Substitutions in a minibinder against carbonic anhydrase

The binder covered a surface of carbonic anhydrase from Pseudomonadota made up of helices, a short stretch of strands and the loops near the C-terminus. Much of this surface was nonpolar, with charged and polar side chains among and around the hydrophobic ones. All structures and binding effects described here were computed, and none was measured.

Target sequence: MALERLLKGFKDFRTGYYREHHDLFEKLATEGQSPKILIIGCADARVDPGILTQTKPGDIFTVRNVAAMVPPAQFPPDTRHHGTSSAIEFAVRGLGVEHVVVLGHALCGGIGALVDGRDSIYASYDYLSTWTAIAQDVRDLAVSKLKGRSREEITRAVEQAAVLNSVSNLMGFRWIEERVAAGALALHGWWFNMTEGQLYAFNPETAVFEAVHGIKVQPTVVKGTTLSDINPDQFISAVAARKPSF

Starting binder sequence: MSEARRKRERFEEEEEKFSEEMDDDDDDDDDDAIKDIVMLAYLRLLARIYYRLGMREVEEALDER

Predicted structure:
């Protein structure tokens, strides 16, 4: 029974991990947490950020939701109960994290539901379609540009593009943009492929997700790359020259 | 060897081979197509950043008045 396995796991945690790391838990309880990284991940049972990164209590601040999405900032702030936005604000303003990672993944059910649209078996759900619609624009772009391609290809494109859509939405929070401009915060778009066991990070120099083979990666958005070194005309010319080939 | 008949029917396999090259190009096209979508999403991110920079300068000018 699944619930009994959970309680057995907790018993094993108490007699193993907790006892072994008792000083760590005591320090965290007494002094509080000071993570340098926020990970925004998917709730998918196959892609737990703590497991993927082999981190210990206190190492990362984590929020998980369907498809690792960041909703747009609201002005004035909506009075609704925004769990994802609240966690981001606490991590950035309260804890002073130096990195925010949006961690998407292959075979994401929320992205699949978004791609399927009204044909999705989840189309009648009360909350899911509205939540995944945060990435509606990149989904519509992919479906239009990849017309005639397989559902798997379209879904893959949306999985990765939605990561960048969420990074874009992070920049909509003034206190994030200001910290990026000051060099205090870097934003990252990552994508995990469980069929390979491979992590990918978006490389802004090549504009693609690239396999991570070492311990260094380029951020997606940092000071300078975002605010002062980009020529809009040069940028538009590069896009025109690359024309999509479907 | 008198398998010329089979080699001649390779003419239709040339069409099929061309189709298989299109399949290989489909694999390459798939990769390029996904990259194009990712690039467009990145360009939207950059455009947003540039727009915010312009708005900040306007807001600062208004505050000085």
């Amino acid at each position: 029974m699944a619930l009994e396995r959970l309680l057995k796991g907790f018993k094993d945690f108490r007699t193993g991990y907790y006892r072994e790391h008792h000083d760590l838990f005591e320090k965290l309880a007494t002094e509080g947490q000071s993570p340098k990284i926020l990970i925004i991940g998917c709730a998918d049972a196959r892609v737990d950020p703590g497991i993927l990164t082999q981190t210990k209590p206190g190492d990362i601040f984590t929020v998980r939701n369907v498809a690792a999405m960041v909703p747009p900032a609201q002005f004035p702030p909506d009075t609704r109960h925004h769990g994802t936005s609240s966690a981001i604000e606490f991590a950035v303003r309260g804890l002073g994290v130096e990195h925010v990672v949006v961690l998407g993944h292959a075979l994401c059910g929320g992205i699949g539901a978004l791609v399927d649209g009204r044909d999705s078996i989840y189309a009648s759900y009360d909350y899911l379609s509205t939540w995944t619609a945060i990435a509606q624009d990149v989904r519509d772009l992919a479906v239009s540009k990849l017309k005639g391609r397989s559902r798997e290809e379209i879904t893959r494109a949306v999985e990765q593009a939605a990561v960048l859509n969420s990074v874009s939405n992070l920049m909509g929070f003034r206190w994030i943009e200001e910290r990026v401009a000051a060099g205090a915060l870097a934003l990252h778009g990552w994508w995990f492929n469980m069929t390979e066991g491979q992590l990918y990070a978006f490389n802004p120099e090549t504009a693609v997700f690239e396999a991570v083979h070492g311990i260094k990666v380029q951020p997606t958005v940092v000071k300078g790359t975002t605010l002062s070194d980009i020529n809009p005309d040069q940028f538009i010319s590069a896009v025109a020259a690359r024309k999509p080939s479907f | 060897m008198s398998e010329a008949r089979r080699k001649r029917e390779r003419f239709e396999e040339e069409e099929e081979k061309f189709s298989e090259e299109m399949d290989d190009d489909d694999d390459d096209d798939d990769d390029d197509a996904i990259k194009d979508i990712v690039m467009l999403a990145y360009l939207r991110l950059l455009a947003r950043i540039y727009y915010r920079l312009g708005m900040r300068e306007v807001e600062e000018a208004l505050d000085e008045r």

The 65-residue minibinder began with its second helix lying along this surface. Each step was compared with the working design, the best one up to that point. All substitutions were in the binder, and residues numbered above 65 belong to the target.

Step 1. I34Q was computed to be unfavorable. I34, in the second helix, had rested against target R156 and A157, and with glutamine there the binder could not be placed with confidence. A polar amide probably suited the alanine methyl and the aliphatic part of the arginine less well than isoleucine did. The starting sequence remained the working design.

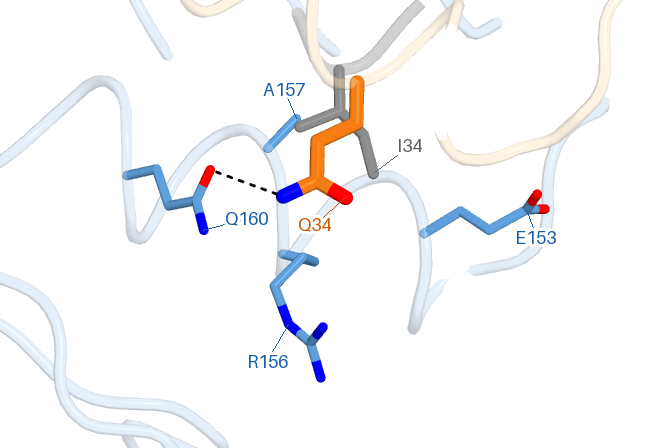
Binder substitution I34Q, with the old side chain in gray, the new one in orange and target E153, R156, A157 and Q160 in blue. Each close-up shows one of several predicted models, with close polar atoms joined by dashes; some don't hold up in repeat predictions, and the text doesn't count them.

Step 2. A33S, L46Y and R52K together gave an unfavorable prediction. Along the second helix, A33 had grazed target L146 and R149, L46 had packed against I230, and R52 had formed a salt bridge with E177. The variant had no reliable pose, so its contacts could not be read, and the loss could not be assigned to any one substitution. None was kept.

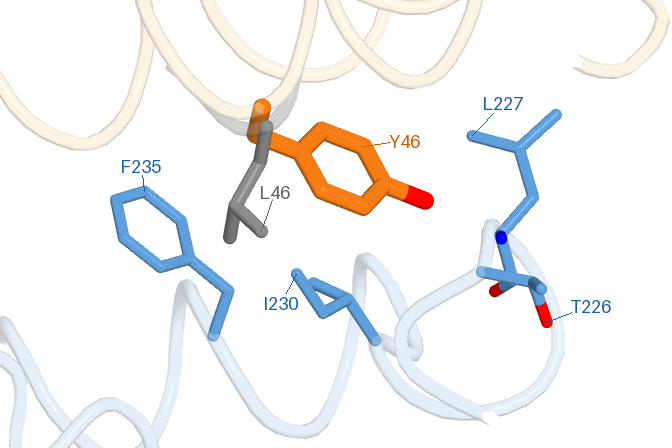
L46Y beside target T226, L227, I230 and F235.

Step 3. L45M was computed to be favorable. Leucine, midway along the second helix, had touched target V167, S168 and V221, and methionine kept these while also reaching T220. Its longer, flexible side chain may have filled this mostly nonpolar patch better. Nearby, binder R48 traded its hydrogen bonds to target S168 and N169 for a hydrogen bond to N165 and a salt bridge with D137, and binder R52 settled against G172. M45 entered the working design.

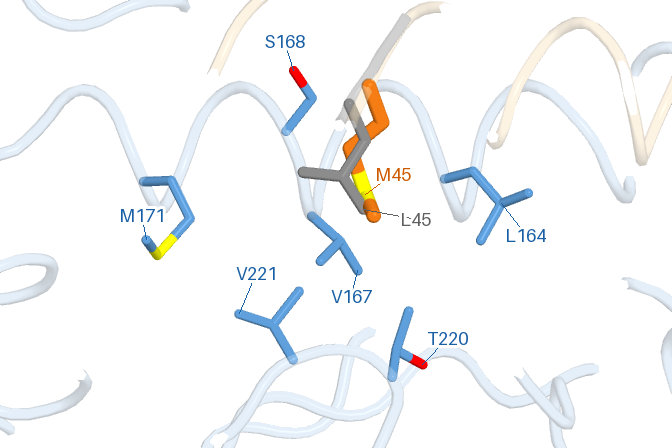
L45M among target L164, V167, S168, M171, T220 and V221.

Step 4. L46H left predicted binding about the same. In the updated working design, L46 only brushed target T225 and L227, and histidine similarly brushed T225 and I230. A side chain so loosely engaged probably had little to lose by becoming more polar. Leucine stayed.

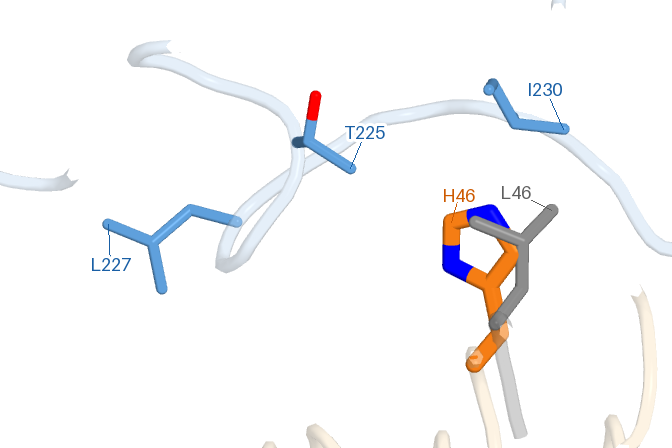
L46H near target T225, L227 and I230.

Step 5. L46F was computed to be neutral. The phenyl ring packed against target I230 and F235, where leucine had made only glancing contact with T225 and L227. Elsewhere, binder K7, S19 and Y42 gained hydrogen bonds, while D36 lost its bond to target S245. The contacts did not explain why the extra packing brought no benefit, and L46 was retained.

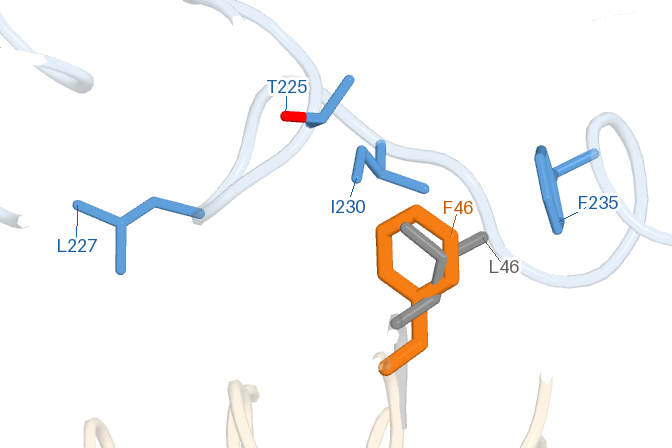
L46F with target T225, L227, I230 and F235.

Step 6. The combination of D27G, K35V and R52F came out favorable in the calculation. Loop position 27 had no steady target contact before or after, and valine at 35 lay against target V208 as lysine had. R52 had been resting on target G172, and phenylalanine extended that contact to M171, whose thioether is a good partner for an aromatic ring. Binder F11 also came against target I230, and Y42 hydrogen-bonded to the backbone of P204. Better nonpolar packing was a plausible cause, although no substitution was tested alone. All three were carried forward.

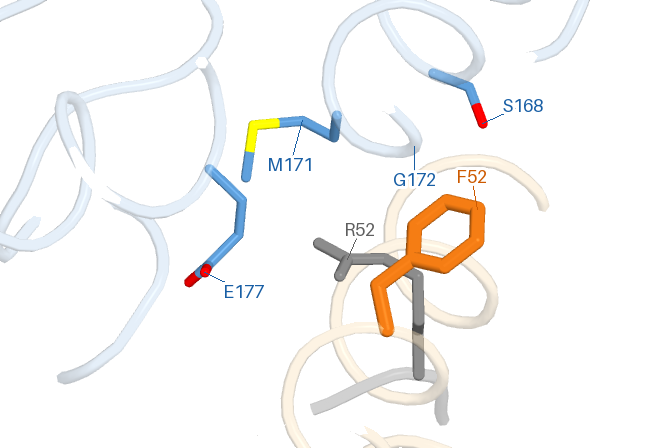
R52F beside target S168, M171, G172 and E177.

Step 7. V35Q, M45F and A61S made no appreciable difference to computed binding. Glutamine preserved the contact with target V208, and position 61 had no steady contact as either residue. Phenylalanine at 45 kept methionine's contacts with target V167, S168 and T220 and added L164 and V221. The patch seemed to have room for a ring, but the set offered no net gain and was not adopted.

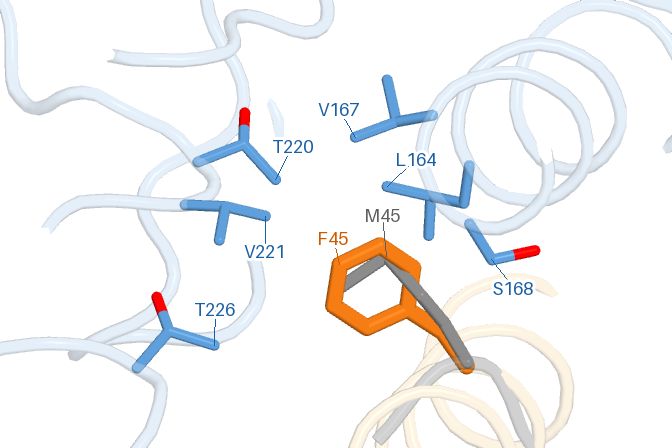
M45F among target L164, V167, S168, T220, V221 and T226.

Step 8. V38I, L43A and R56K were computed to be strongly unfavorable. V38 had sat against target F202 and F209, L43 against F235, and R56 had formed a salt bridge with E177 while lying near the like-charged R174. No dependable pose emerged for the variant. Isoleucine may have crowded the aromatic rings, alanine may have left a gap, or lysine may have paired less well with the glutamate, but these effects could not be separated. The working design was unchanged.

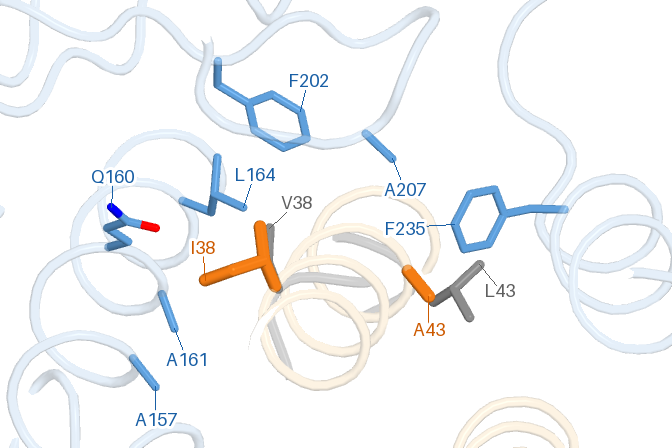
V38I and L43A with target A157, Q160, A161, L164, F202, A207 and F235.

Step 9. For E60D, the computed effect was favorable. Glutamate, near the end of the second helix, had made no steady target contact, whereas aspartate formed a salt bridge with target R174. Since the charge was the same, the shorter side chain probably held its carboxylate in a better position. Binder M45 also gained contact with target L164, and R48 a hydrogen bond to N165. D60 was kept.

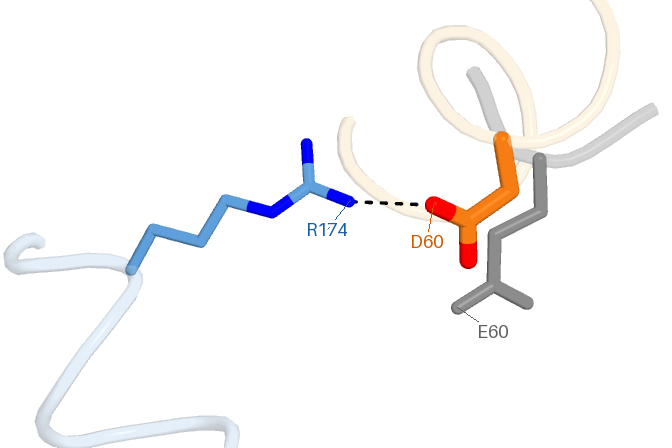
E60D and target R174.

Step 10. E14L, D24K and D30S were jointly computed to be favorable. In the first helix, E14 had touched target I236 but lain close to the negatively charged D233. Leucine removed that pairing of like charges and packed against P232, I236 and F246. S30 rested on target E153, where D30 had made no steady contact, and position 24 remained unengaged. Binder K17 and E21 also gained contacts with the target's C-terminal tail. Less repulsion and more nonpolar contact could account for the gain, though the share of each substitution was unknown. All three joined the working design.

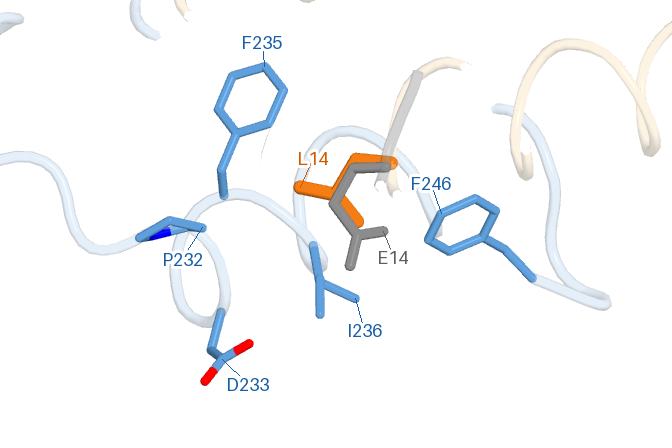
E14L beside target P232, D233, F235, I236 and F246.

Step 11. I49N had an unfavorable computed effect. Asparagine still touched target M171, as isoleucine had, but binder M45 lost contact with T220 and D32 lost its backbone hydrogen bond to R242. The likely cost was placing a polar amide against methionine with no new hydrogen bond to compensate. I49 was retained.

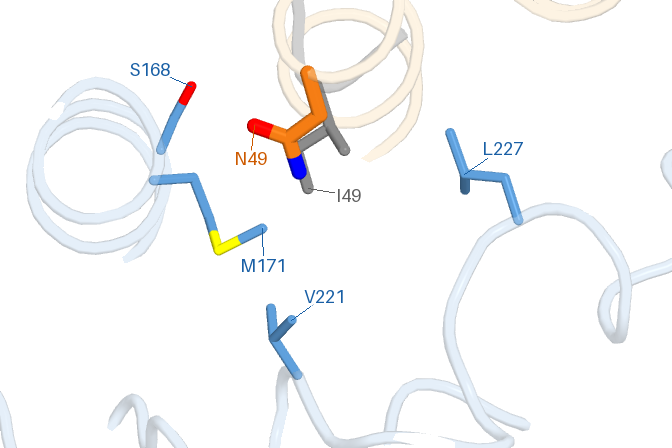
I49N among target S168, M171, V221 and L227.

Step 12. D28E was neutral in the prediction. Aspartate in this loop had only skimmed target R149, while glutamate made a backbone hydrogen bond to it and a salt bridge with K243. Binder G27, however, lost its own backbone bond to R149, and R48 lost its bond to N165. Gains and losses may have cancelled, and D28 stayed.

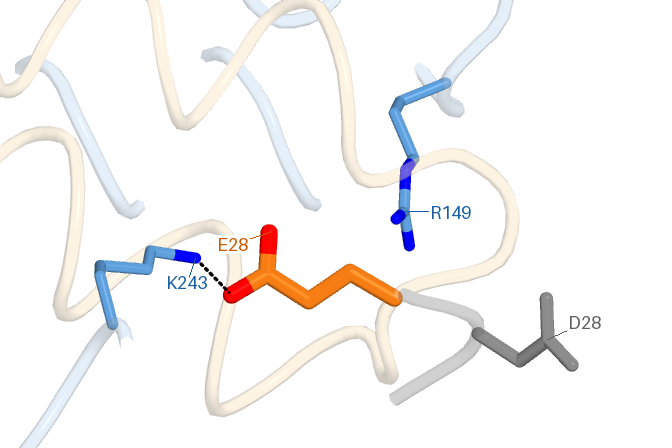
D28E with target R149 and K243.

Step 13. With D26V, M39F and L53R, computed binding was essentially unchanged. Loop position 26 had no steady contact either way. Phenylalanine at 39 added target V239 to methionine's contacts with A207 and F235, whereas arginine at 53 only grazed E177 and L227, in place of leucine's packing on E177. Binder E21 also lost its contacts with target K243 and S245. The added packing may have been offset by these losses, and the set was not carried forward.

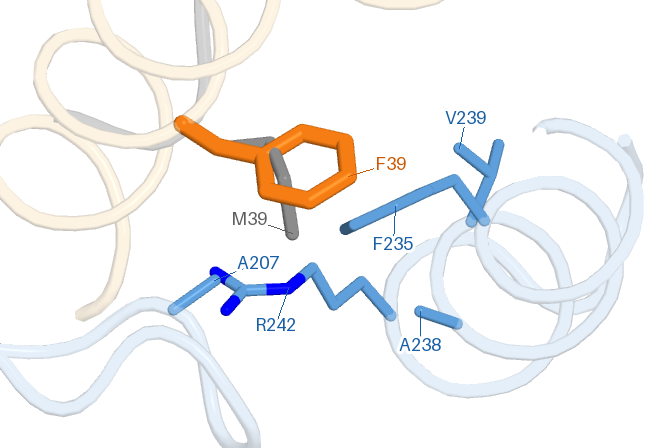
M39F near target A207, F235, A238, V239 and R242.

Step 14. E21I, R44K and R48M produced a strongly unfavorable prediction. R48 had hydrogen-bonded to target N165, S168 and N169, but methionine, lacking side-chain donors, scarcely reached S168. E21 had packed against target K243 and F246 and bonded to S245, while isoleucine instead made a backbone hydrogen bond to K145. Position 44 touched the target only lightly in both forms. The pose shifted, and binder R10 and L14 lost contact with target P232. Losing the polar contacts at 48 and 21 was a plausible cause, but neither was isolated. The substitutions were discarded.

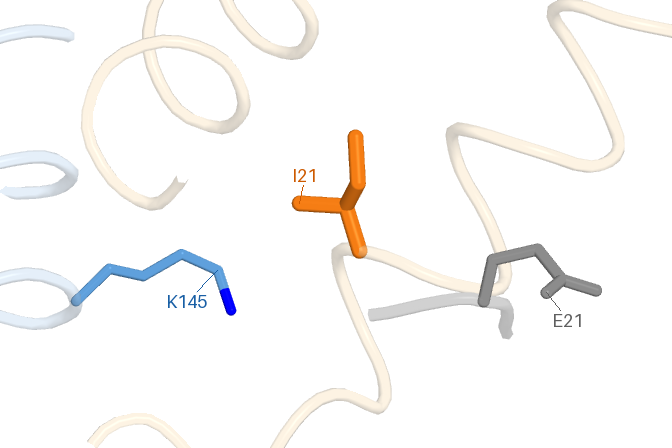
E21I and target K145, with the old binder superimposed on the new pose.

Step 15. L53R alone was computed to be neutral. Leucine's packing on target E177 gave way to a light touch, and no salt bridge formed despite the opposite charges. Together with step 13, this suggested that the leucine contact mattered little. L53 remained.

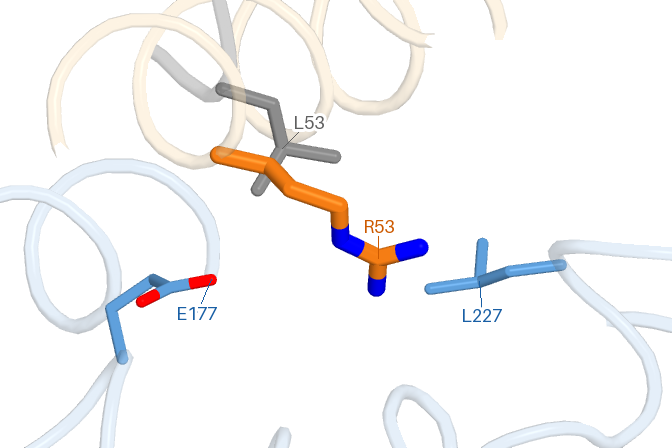
L53R beside target E177 and L227.

The best design overall was the one from step 10, carrying E14L, D24K, D27G, D30S, K35V, L45M, R52F and E60D. Its binding was computed to be far more favorable than that of the start, and its interface was predicted with confidence.

Final binder sequence: MSEARRKRERFEELEEKFSEEMDKDDGDDSDDAIVDIVMLAYLRMLARIYYFLGMREVEDALDER

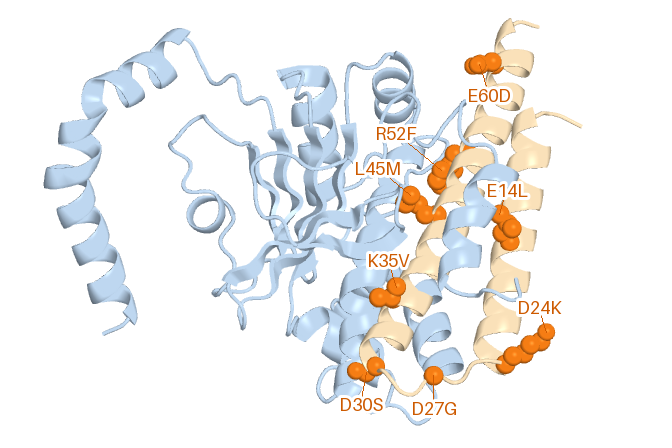
The final complex, with the target in pale blue, the binder in pale orange and side chains that differ from the start as orange spheres.

For this target, the predictions favored a nonpolar face along the binder's second helix: I34 on target R156 and A157, V38 on F202 and F209, L43 on F235, M45 on the patch around V167 and T220, and I49 and F52 on M171. Single substitutions supported methionine over leucine at 45 and isoleucine over an amide at 34 and 49, while the evidence at 38, 43 and 52 came only from combinations. Binder I37 and Y42 also packed broadly but were never varied. On the first helix, leucine at 14, facing target P232, I236 and F246, was part of a favorable combination.

Among polar contacts, the predictions favored aspartate at binder position 60, opposite target R174, and, less certainly, retaining R48 by target N165, S168 and N169 and E21 by S245. They argued against polar amides at 34 and 49, and against the combined substitutions at 33, 46 and 52, at 38, 43 and 56, and at 21, 44 and 48. Phenylalanine at 39, 45 or 46 added contacts, but none of the variants carrying it improved predicted binding.